# Fitting a minibinder to a helical site on a DUF559 protein

How do you hold on to a surface that is oily in one part and polar in the next? That was the problem posed by our target, a DUF559 domain-containing protein from Microbacteriaceae. Its site offered a helical stretch of valine, leucine and alanine beside arginine, serine and glutamine. Covering the first group means excluding water, while covering the second risks taking away its hydrogen-bond partners.

The target sequence: MLLDGRAESRPESQVRVALVLAGITGLEANVEIRDEAGAFLGRVDLCIARARVVIEYHGDYHRSEPGQWRRDVARARRLRAAGWIVIDLTGDDLADLASVVAQVRSALHH

The starting binder, 63 residues long: QLPPDIPAEPVIRLLRELAEQPDFDDIGRSVIKMLRPYVETNPQARRVIRVLDEILRRRRERQ

Predicted complex (target, then binder):
């Protein structure tokens, strides 16, 4: 499990590279998202702010801190309520980065 | 599938940014694998691979 630093963990870095190679622009990493009033909504792995798209990688919850999945769900709910599209990725998605690219492209057309 | 006009400059910039990460070699190998089908026909793919090879070589020399 990659927990060190604010820089991208290995899974998020692989996703980021695949998206950039696919020609997707405007990608930002390790970003705080706030609503129009400045209220904190969450800190996310990757986002495309112009399209209000968030991309999150979720590791193995069996090895995570208690309550991790509840916090992830609550964050996604806050983001969606504020008009963000949230794409949740897991390890299966890392095995098929073309699918990740397709999911992001689909979100960009909303 | 990769776009016909592979965006070499943004990719190179990102690879240089990521090159300081301990797990970069895995990222580098993944990029080479993704670009391999394009190497013979796409100069931008070759350009990315040249820079990536240089980055990987420098990392080996530091280790």
């Amino acid at each position: 499990m990659l927990l060190d630093g604010r820089a991208e963990s290995r899974p998020e870095s692989q996703v980021r590279v695949a998206l950039v190679l696919a020609g997707i622009t405007g990608l930002e990493a390790n970003v705080e998202i706030r609503d129009e009033a400045g209220a904190f909504l969450g800190r996310v792995d990757l986002c495309i702010a112009r399209a209000r798209v968030v991309i999150e990688y979720h590791g193995d919850y069996h090895r995570s801190e208690p309550g991790q999945w509840r916090r992830d769900v609550a964050r996604a709910r806050r983001l969606r309520a504020a008009g963000w599209i949230v794409i949740d990725l897991t390890g299966d998605d890392l095995a098929d980065l073309a699918s990740v690219v397709a999911q992001v492209r689909s979100a960009l057309h909303h | 599938q990769l776009p016909p006009d592979i965006p070499a400059e943004p990719v190179i910039r990102l690879l240089r940014e990521l090159a300081e990460q301990p797990d970069f070699d895995d990222i580098g190998r993944s990029v080479i694998k993704m670009l391999r089908p394009y190497v013979e026909t796409n100069p931008q793919a070759r350009r990315v691979i040249r820079v990536l090879d240089e980055i990987l070589r420098r990392r080996r020399e530091r280790q």

All structures here were models, and computation alone decided whether a mutation helped binding, hurt it or left it unchanged.

At the start, the binder's N-terminal loop lay against target L21 and A22. Its first helix ran across target V20, V17, R16 and S13, and its second reached target R10, S13, A18 and L21. Each design carried one binder mutation and was compared with the reference, meaning the best design up to that point.

## L14E

Replacing L14, in the first helix, with glutamate was predicted to weaken binding. The leucine had rested against target R16, V17 and V20. Glutamate kept V17 and formed a salt bridge with R16, but it let go of V20, and binder E17 lost its own bridge to that arginine. The pose also shifted, rearranging the loop's contacts. The mutation seems to have traded one salt bridge for another at the cost of nonpolar surface.

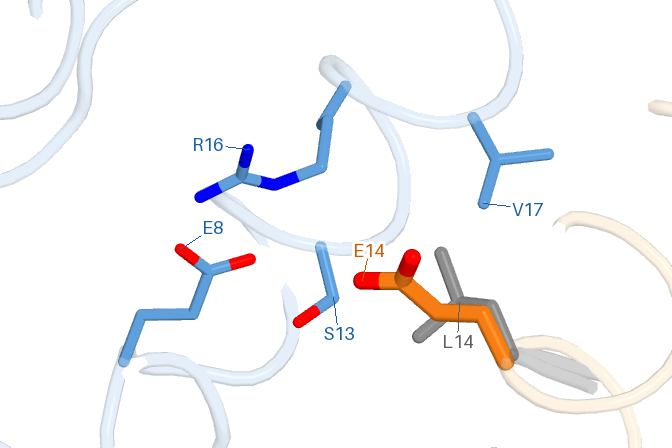
L14E near target S13, R16 and V17, with the old binder laid onto the new pose; in the close-ups, the old side chain is gray, the new one orange and target residues blue. Here and below, any dashes link polar atoms that lie close in one sampled model; the discussion ignores those that don't recur across predictions.

## L14I

With isoleucine at the same position, the predicted effect was strongly negative. Of the leucine's partners, only target V20 remained, and binder I27 came away from target S13. Isoleucine is just as oily, but it branches closer to the backbone. Taken with the glutamate result, this suggested that the position needed leucine's shape as well as its nonpolar character.

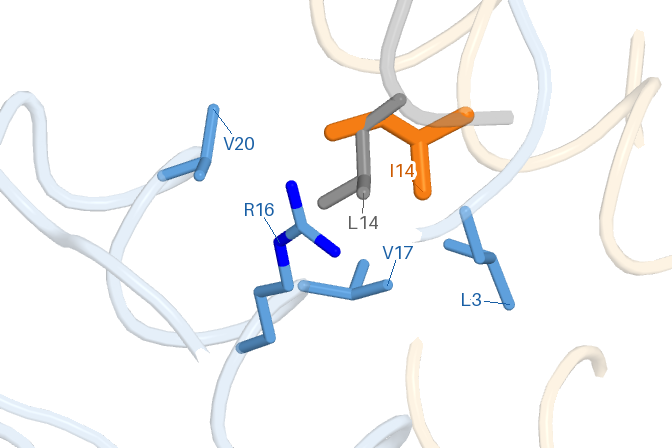
L14I beside target R16, V17 and V20.

## L2W

Tryptophan in place of L2, in the N-terminal loop, was predicted to be highly deleterious. The leucine had touched target L21, and the larger ring added target A18 and V101. However, binder P3 lost target A22, P7 lost L21, and I27 lost S13. The ring may have won its extra contacts by unseating its neighbors.

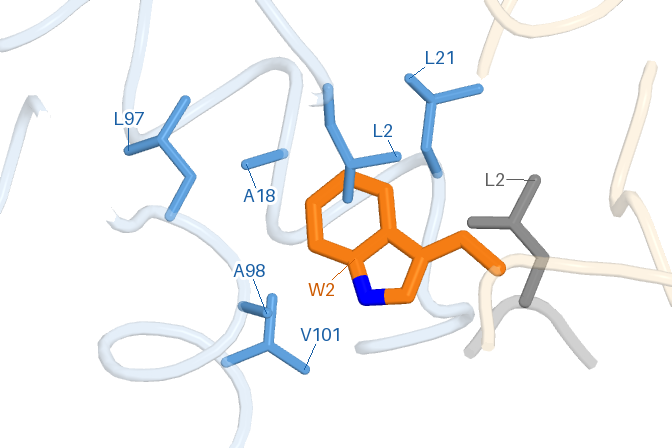
L2W among target A18, L21, L97, A98 and V101.

## L18N

L18N, in the first helix, had a large negative predicted effect. The leucine had lain against target S13, but the variant could not be placed reliably on the target, so there were no new contacts to interpret. Asparagine is polar and a poor helix former, and either property might have been responsible.

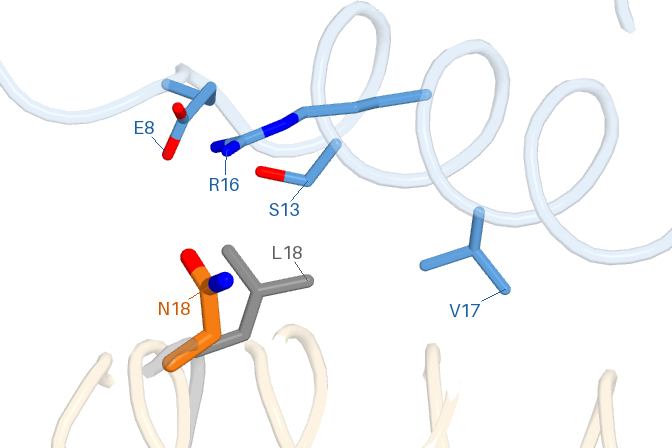
L18N laid onto the earlier design's pose, near target S13, R16 and V17.

## L2Y

Back in the loop, tyrosine at position 2 was predicted to weaken binding. It preserved the leucine's contact with target L21 and added A22, with no losses elsewhere. The contacts did not explain this result.

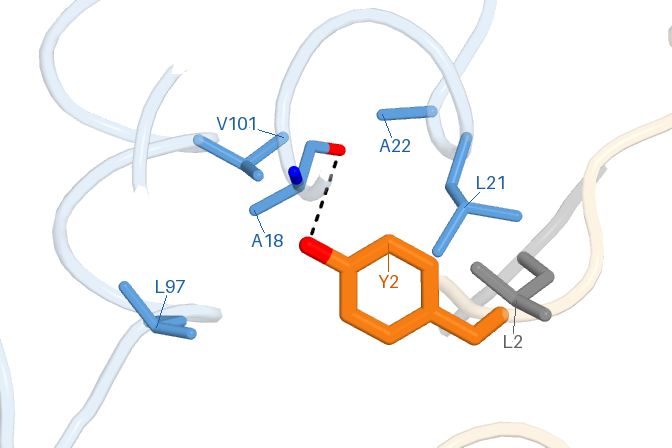
L2Y near target A18, L21 and A22.

## G28A

G28A, in the second helix, was predicted to be beneficial, and this design became the reference. Neither glycine nor alanine made a lasting contact with the target. The gains came elsewhere: binder L15 and V31 settled against target V17, and binder S30 hydrogen-bonded to target Q14. Alanine favors a helix much more than flexible glycine does, so it plausibly steadied the structure that presented those side chains.

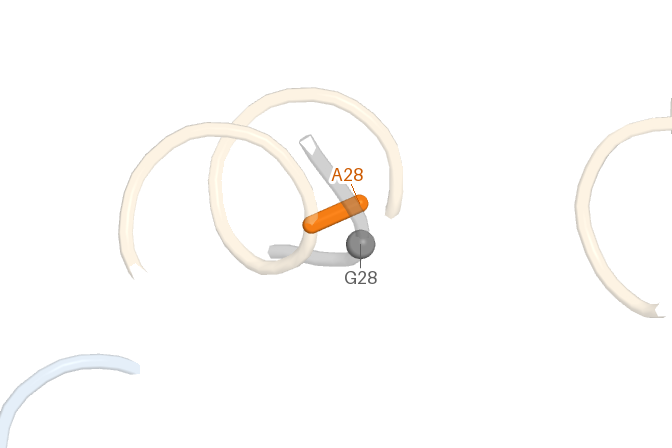
G28A, with no target residue close enough to be drawn.

## L2Y, revisited

With G28A now carried forward, the predicted effect of L2Y was again negative. This time neither the leucine's contact with target L21 nor any other steady contact survived. The same tyrosine thus behaved differently in the two backgrounds, and offered no advantage in either.

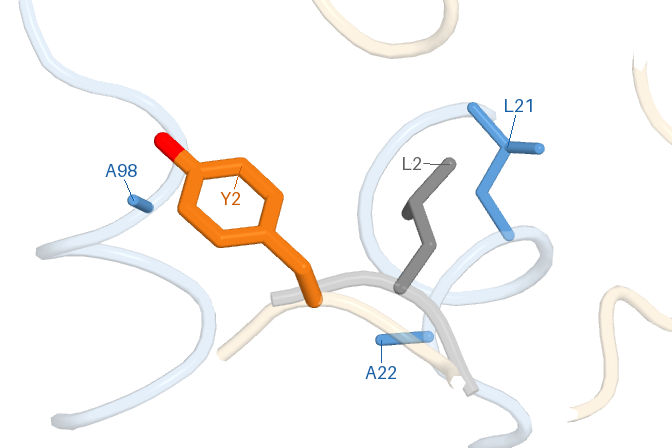
L2Y near target L21, A22 and A98.

## L2T

A smaller residue at position 2, threonine, was also predicted to be deleterious. Where leucine had reached target L21, threonine found no consistent partner. Its short, partly polar side chain was probably a poor match for that oily surface.

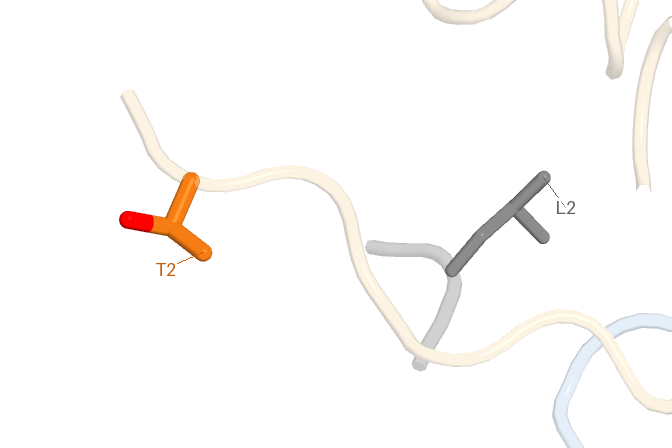
L2T with the old binder laid onto the new pose and no target residue close enough to be drawn.

## P3Q

One step along the loop, P3Q was predicted to weaken binding. The proline had sat against target A22, whereas glutamine only grazed target R105. Proline supplies a nonpolar ring and restricts the backbone, and a flexible polar chain probably replaced neither function.

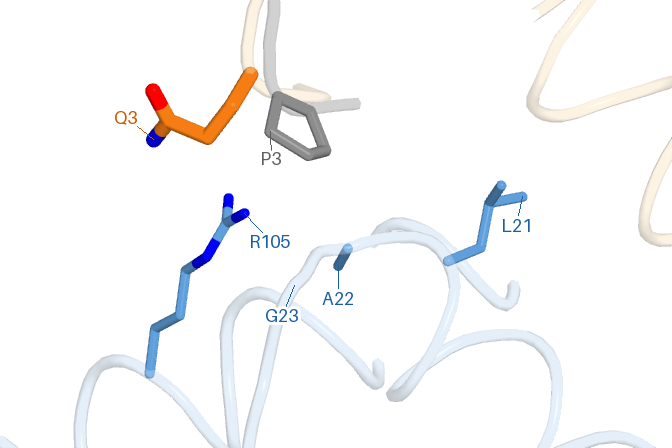
P3Q near target L21, A22, G23 and R105.

## L35W

For L35W, in the second helix, the predicted effect was strongly negative. In the reference, L35 touched target L21, but with tryptophan no dependable model of the complex emerged. The ring may have been too bulky for a spot where several binder side chains converged on the same target leucine.

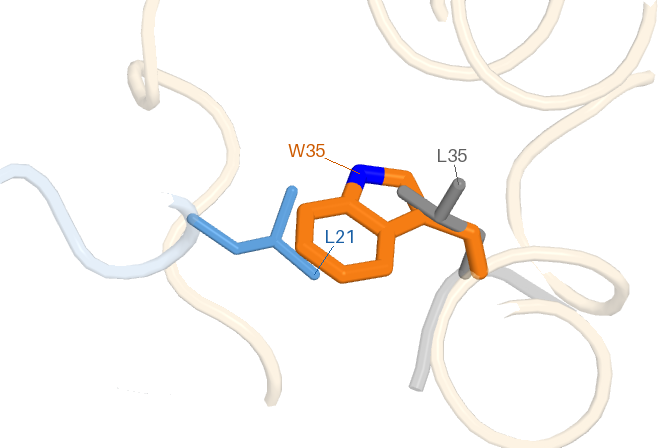
L35W laid onto the earlier design's pose, beside target L21.

## V11A

Trimming V11, in the first helix, to alanine was predicted to strengthen binding, and this design became the reference. Valine had touched target V20 and L21. Alanine kept only L21, and binder L14 also lost V20. In exchange, binder S30 and M34 reached target L97, on another helix of the target. The smaller side chain may have let the binder settle toward that surface, and alanine's preference for helices may also have helped.

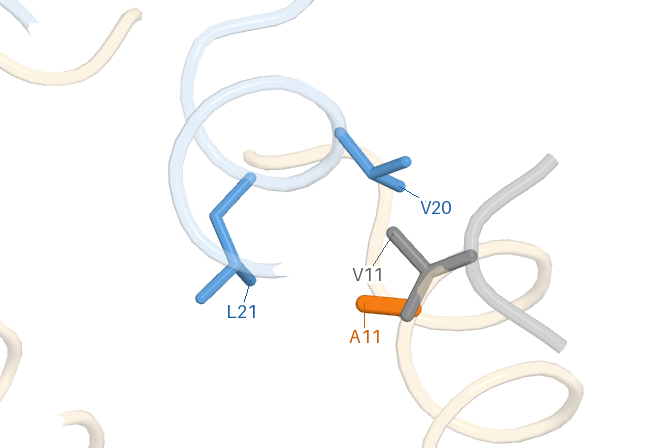
V11A beside target V20 and L21.

## I27V

On the reference carrying both alanines, I27V in the second helix was predicted to be deleterious. Isoleucine had spanned target R10, S13 and Q14, while valine reached only Q14. Binder D23 gained a hydrogen bond to the backbone of target R10, but M34 lost target L21 and L97. Even polar residues offer carbon surfaces to lean on, and isoleucine's extra length apparently helped seat the helix against them.

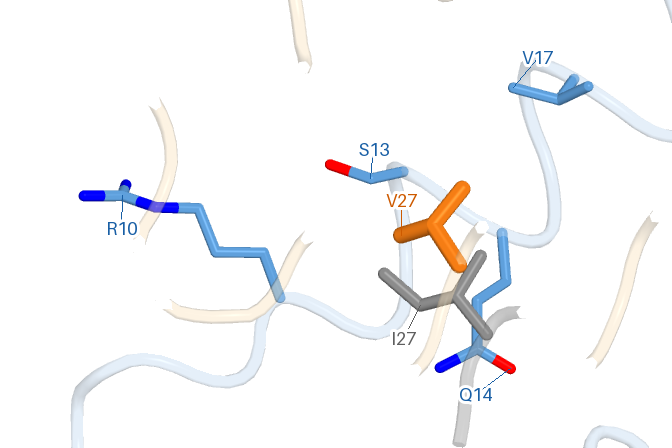
I27V near target R10, S13, Q14 and V17.

## L2P

Proline at position 2 had a negative predicted effect. In this reference the leucine covered target L21 and A22, whereas proline merely brushed target R105. Binder P7 picked up target G23, but Q21 lost its hydrogen bond to target S13. With larger and smaller replacements both faring worse, leucine appeared to offer a useful combination of reach and shape.

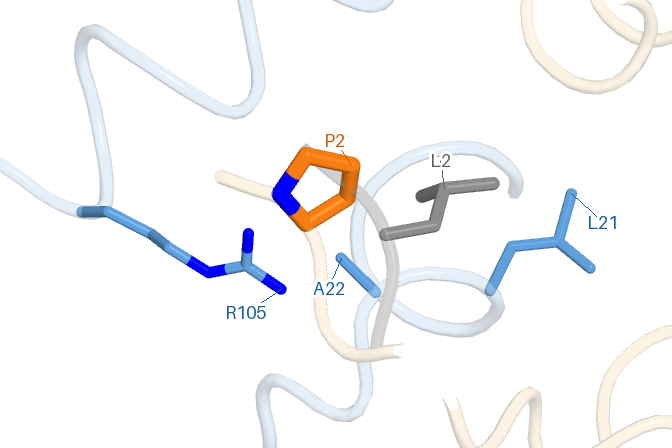
L2P near target L21, A22 and R105.

## L15W

Exchanging L15, in the first helix, for tryptophan was predicted to weaken binding severely. The leucine had rested on target V17, and the variant gave no trustworthy binding arrangement. Crowding, either against the target or between the binder's own helices, was a plausible cause.

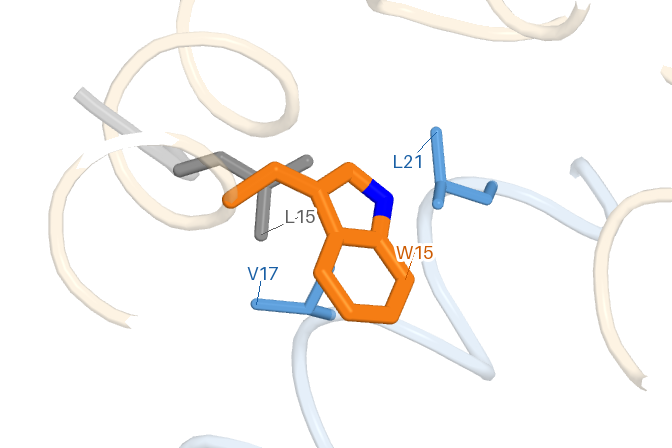
L15W laid onto the earlier design's pose, near target V17 and L21.

## L18A

L18A was predicted to be neutral, so the reference stayed as it was. The leucine's contact with target S13 dwindled to a faint touch. Binder L14 regained target V20, and Q21 leaned on target R10 and hydrogen-bonded to its backbone, while D23 lost R10 and I27 lost S13. Since alanine was tolerated, the earlier asparagine result probably reflected polarity or helix preference more than lost bulk.

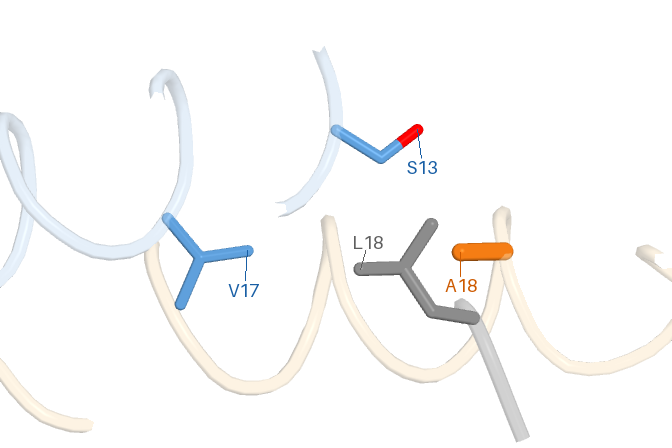
L18A beside target S13 and V17.

## S30N

S30N, in the second helix, was likewise predicted to be neutral and was not carried forward. Asparagine kept the serine's hydrogen bond to target Q14 and its contact with L97, and added a hydrogen bond to the backbone of target L94. Meanwhile, binder D23 moved from target R10 to S9, and I27 lost target S13. The gains and losses may simply have cancelled.

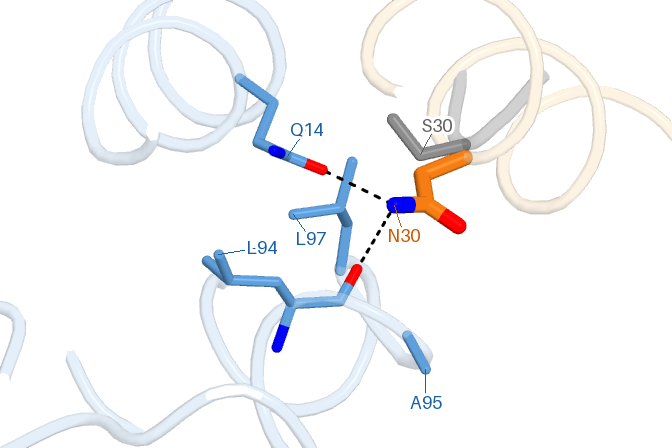
S30N among target Q14, L94, A95 and L97.

## L35S

Serine at position 35 was predicted to be highly deleterious. The leucine had touched target L21, but, as with tryptophan, the variant's placement on the target was too uncertain to interpret. With both a bulky ring and a small polar group faring badly, this position seemed to need a medium-sized nonpolar side chain, perhaps for the binder's fold as much as for the interface.

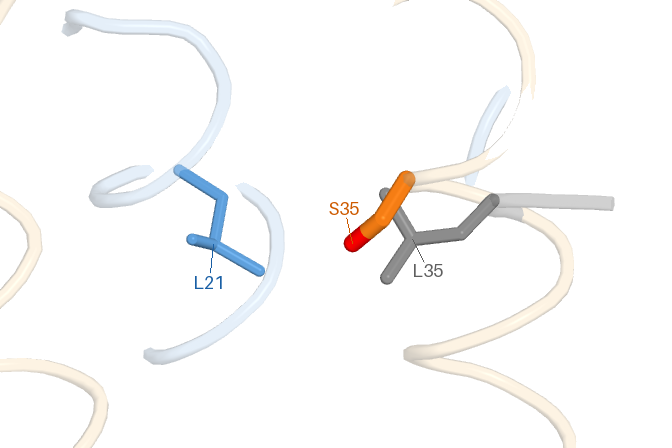
L35S laid onto the earlier design's pose, beside target L21.

## What this target wants from a binder

The best design carried G28A and V11A. It was predicted to bind far better than the starting binder, and its interface was modelled with confidence.

Its sequence: QLPPDIPAEPAIRLLRELAEQPDFDDIARSVIKMLRPYVETNPQARRVIRVLDEILRRRRERQ

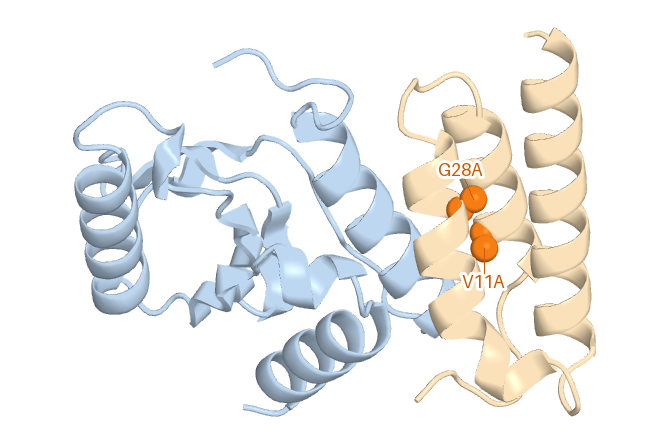
The whole final complex, with the target pale blue, the binder pale orange and the side chains at mutated positions 11 and 28 as orange spheres.

The predictions favored close-fitting aliphatic side chains over the target's oily stretch. Binder L2, P7, A11, M34 and L35 surrounded target L21, while binder L14, L15 and V31 covered target V17. Leucine was preferred to every replacement tried at positions 2, 14, 15 and 35, and proline to glutamine at position 3, against target A22. Alanine was favored at position 11 and, away from the interface, at position 28.

At the polar end, the predictions favored isoleucine at position 27, lying across target R10, S13 and Q14, with binder Q21 hydrogen-bonding to S13. Position 30 accepted serine or asparagine as a partner for target Q14, and position 18 accepted leucine or alanine.

They argued against aromatic rings at positions 2, 15 and 35, against polar replacements for the interface leucines, and against assuming that leucine, isoleucine and valine are interchangeable. An added salt bridge or hydrogen bond was not enough by itself to improve predicted binding. What the predictions favored was a binder whose helices and loop could all sit against the target together.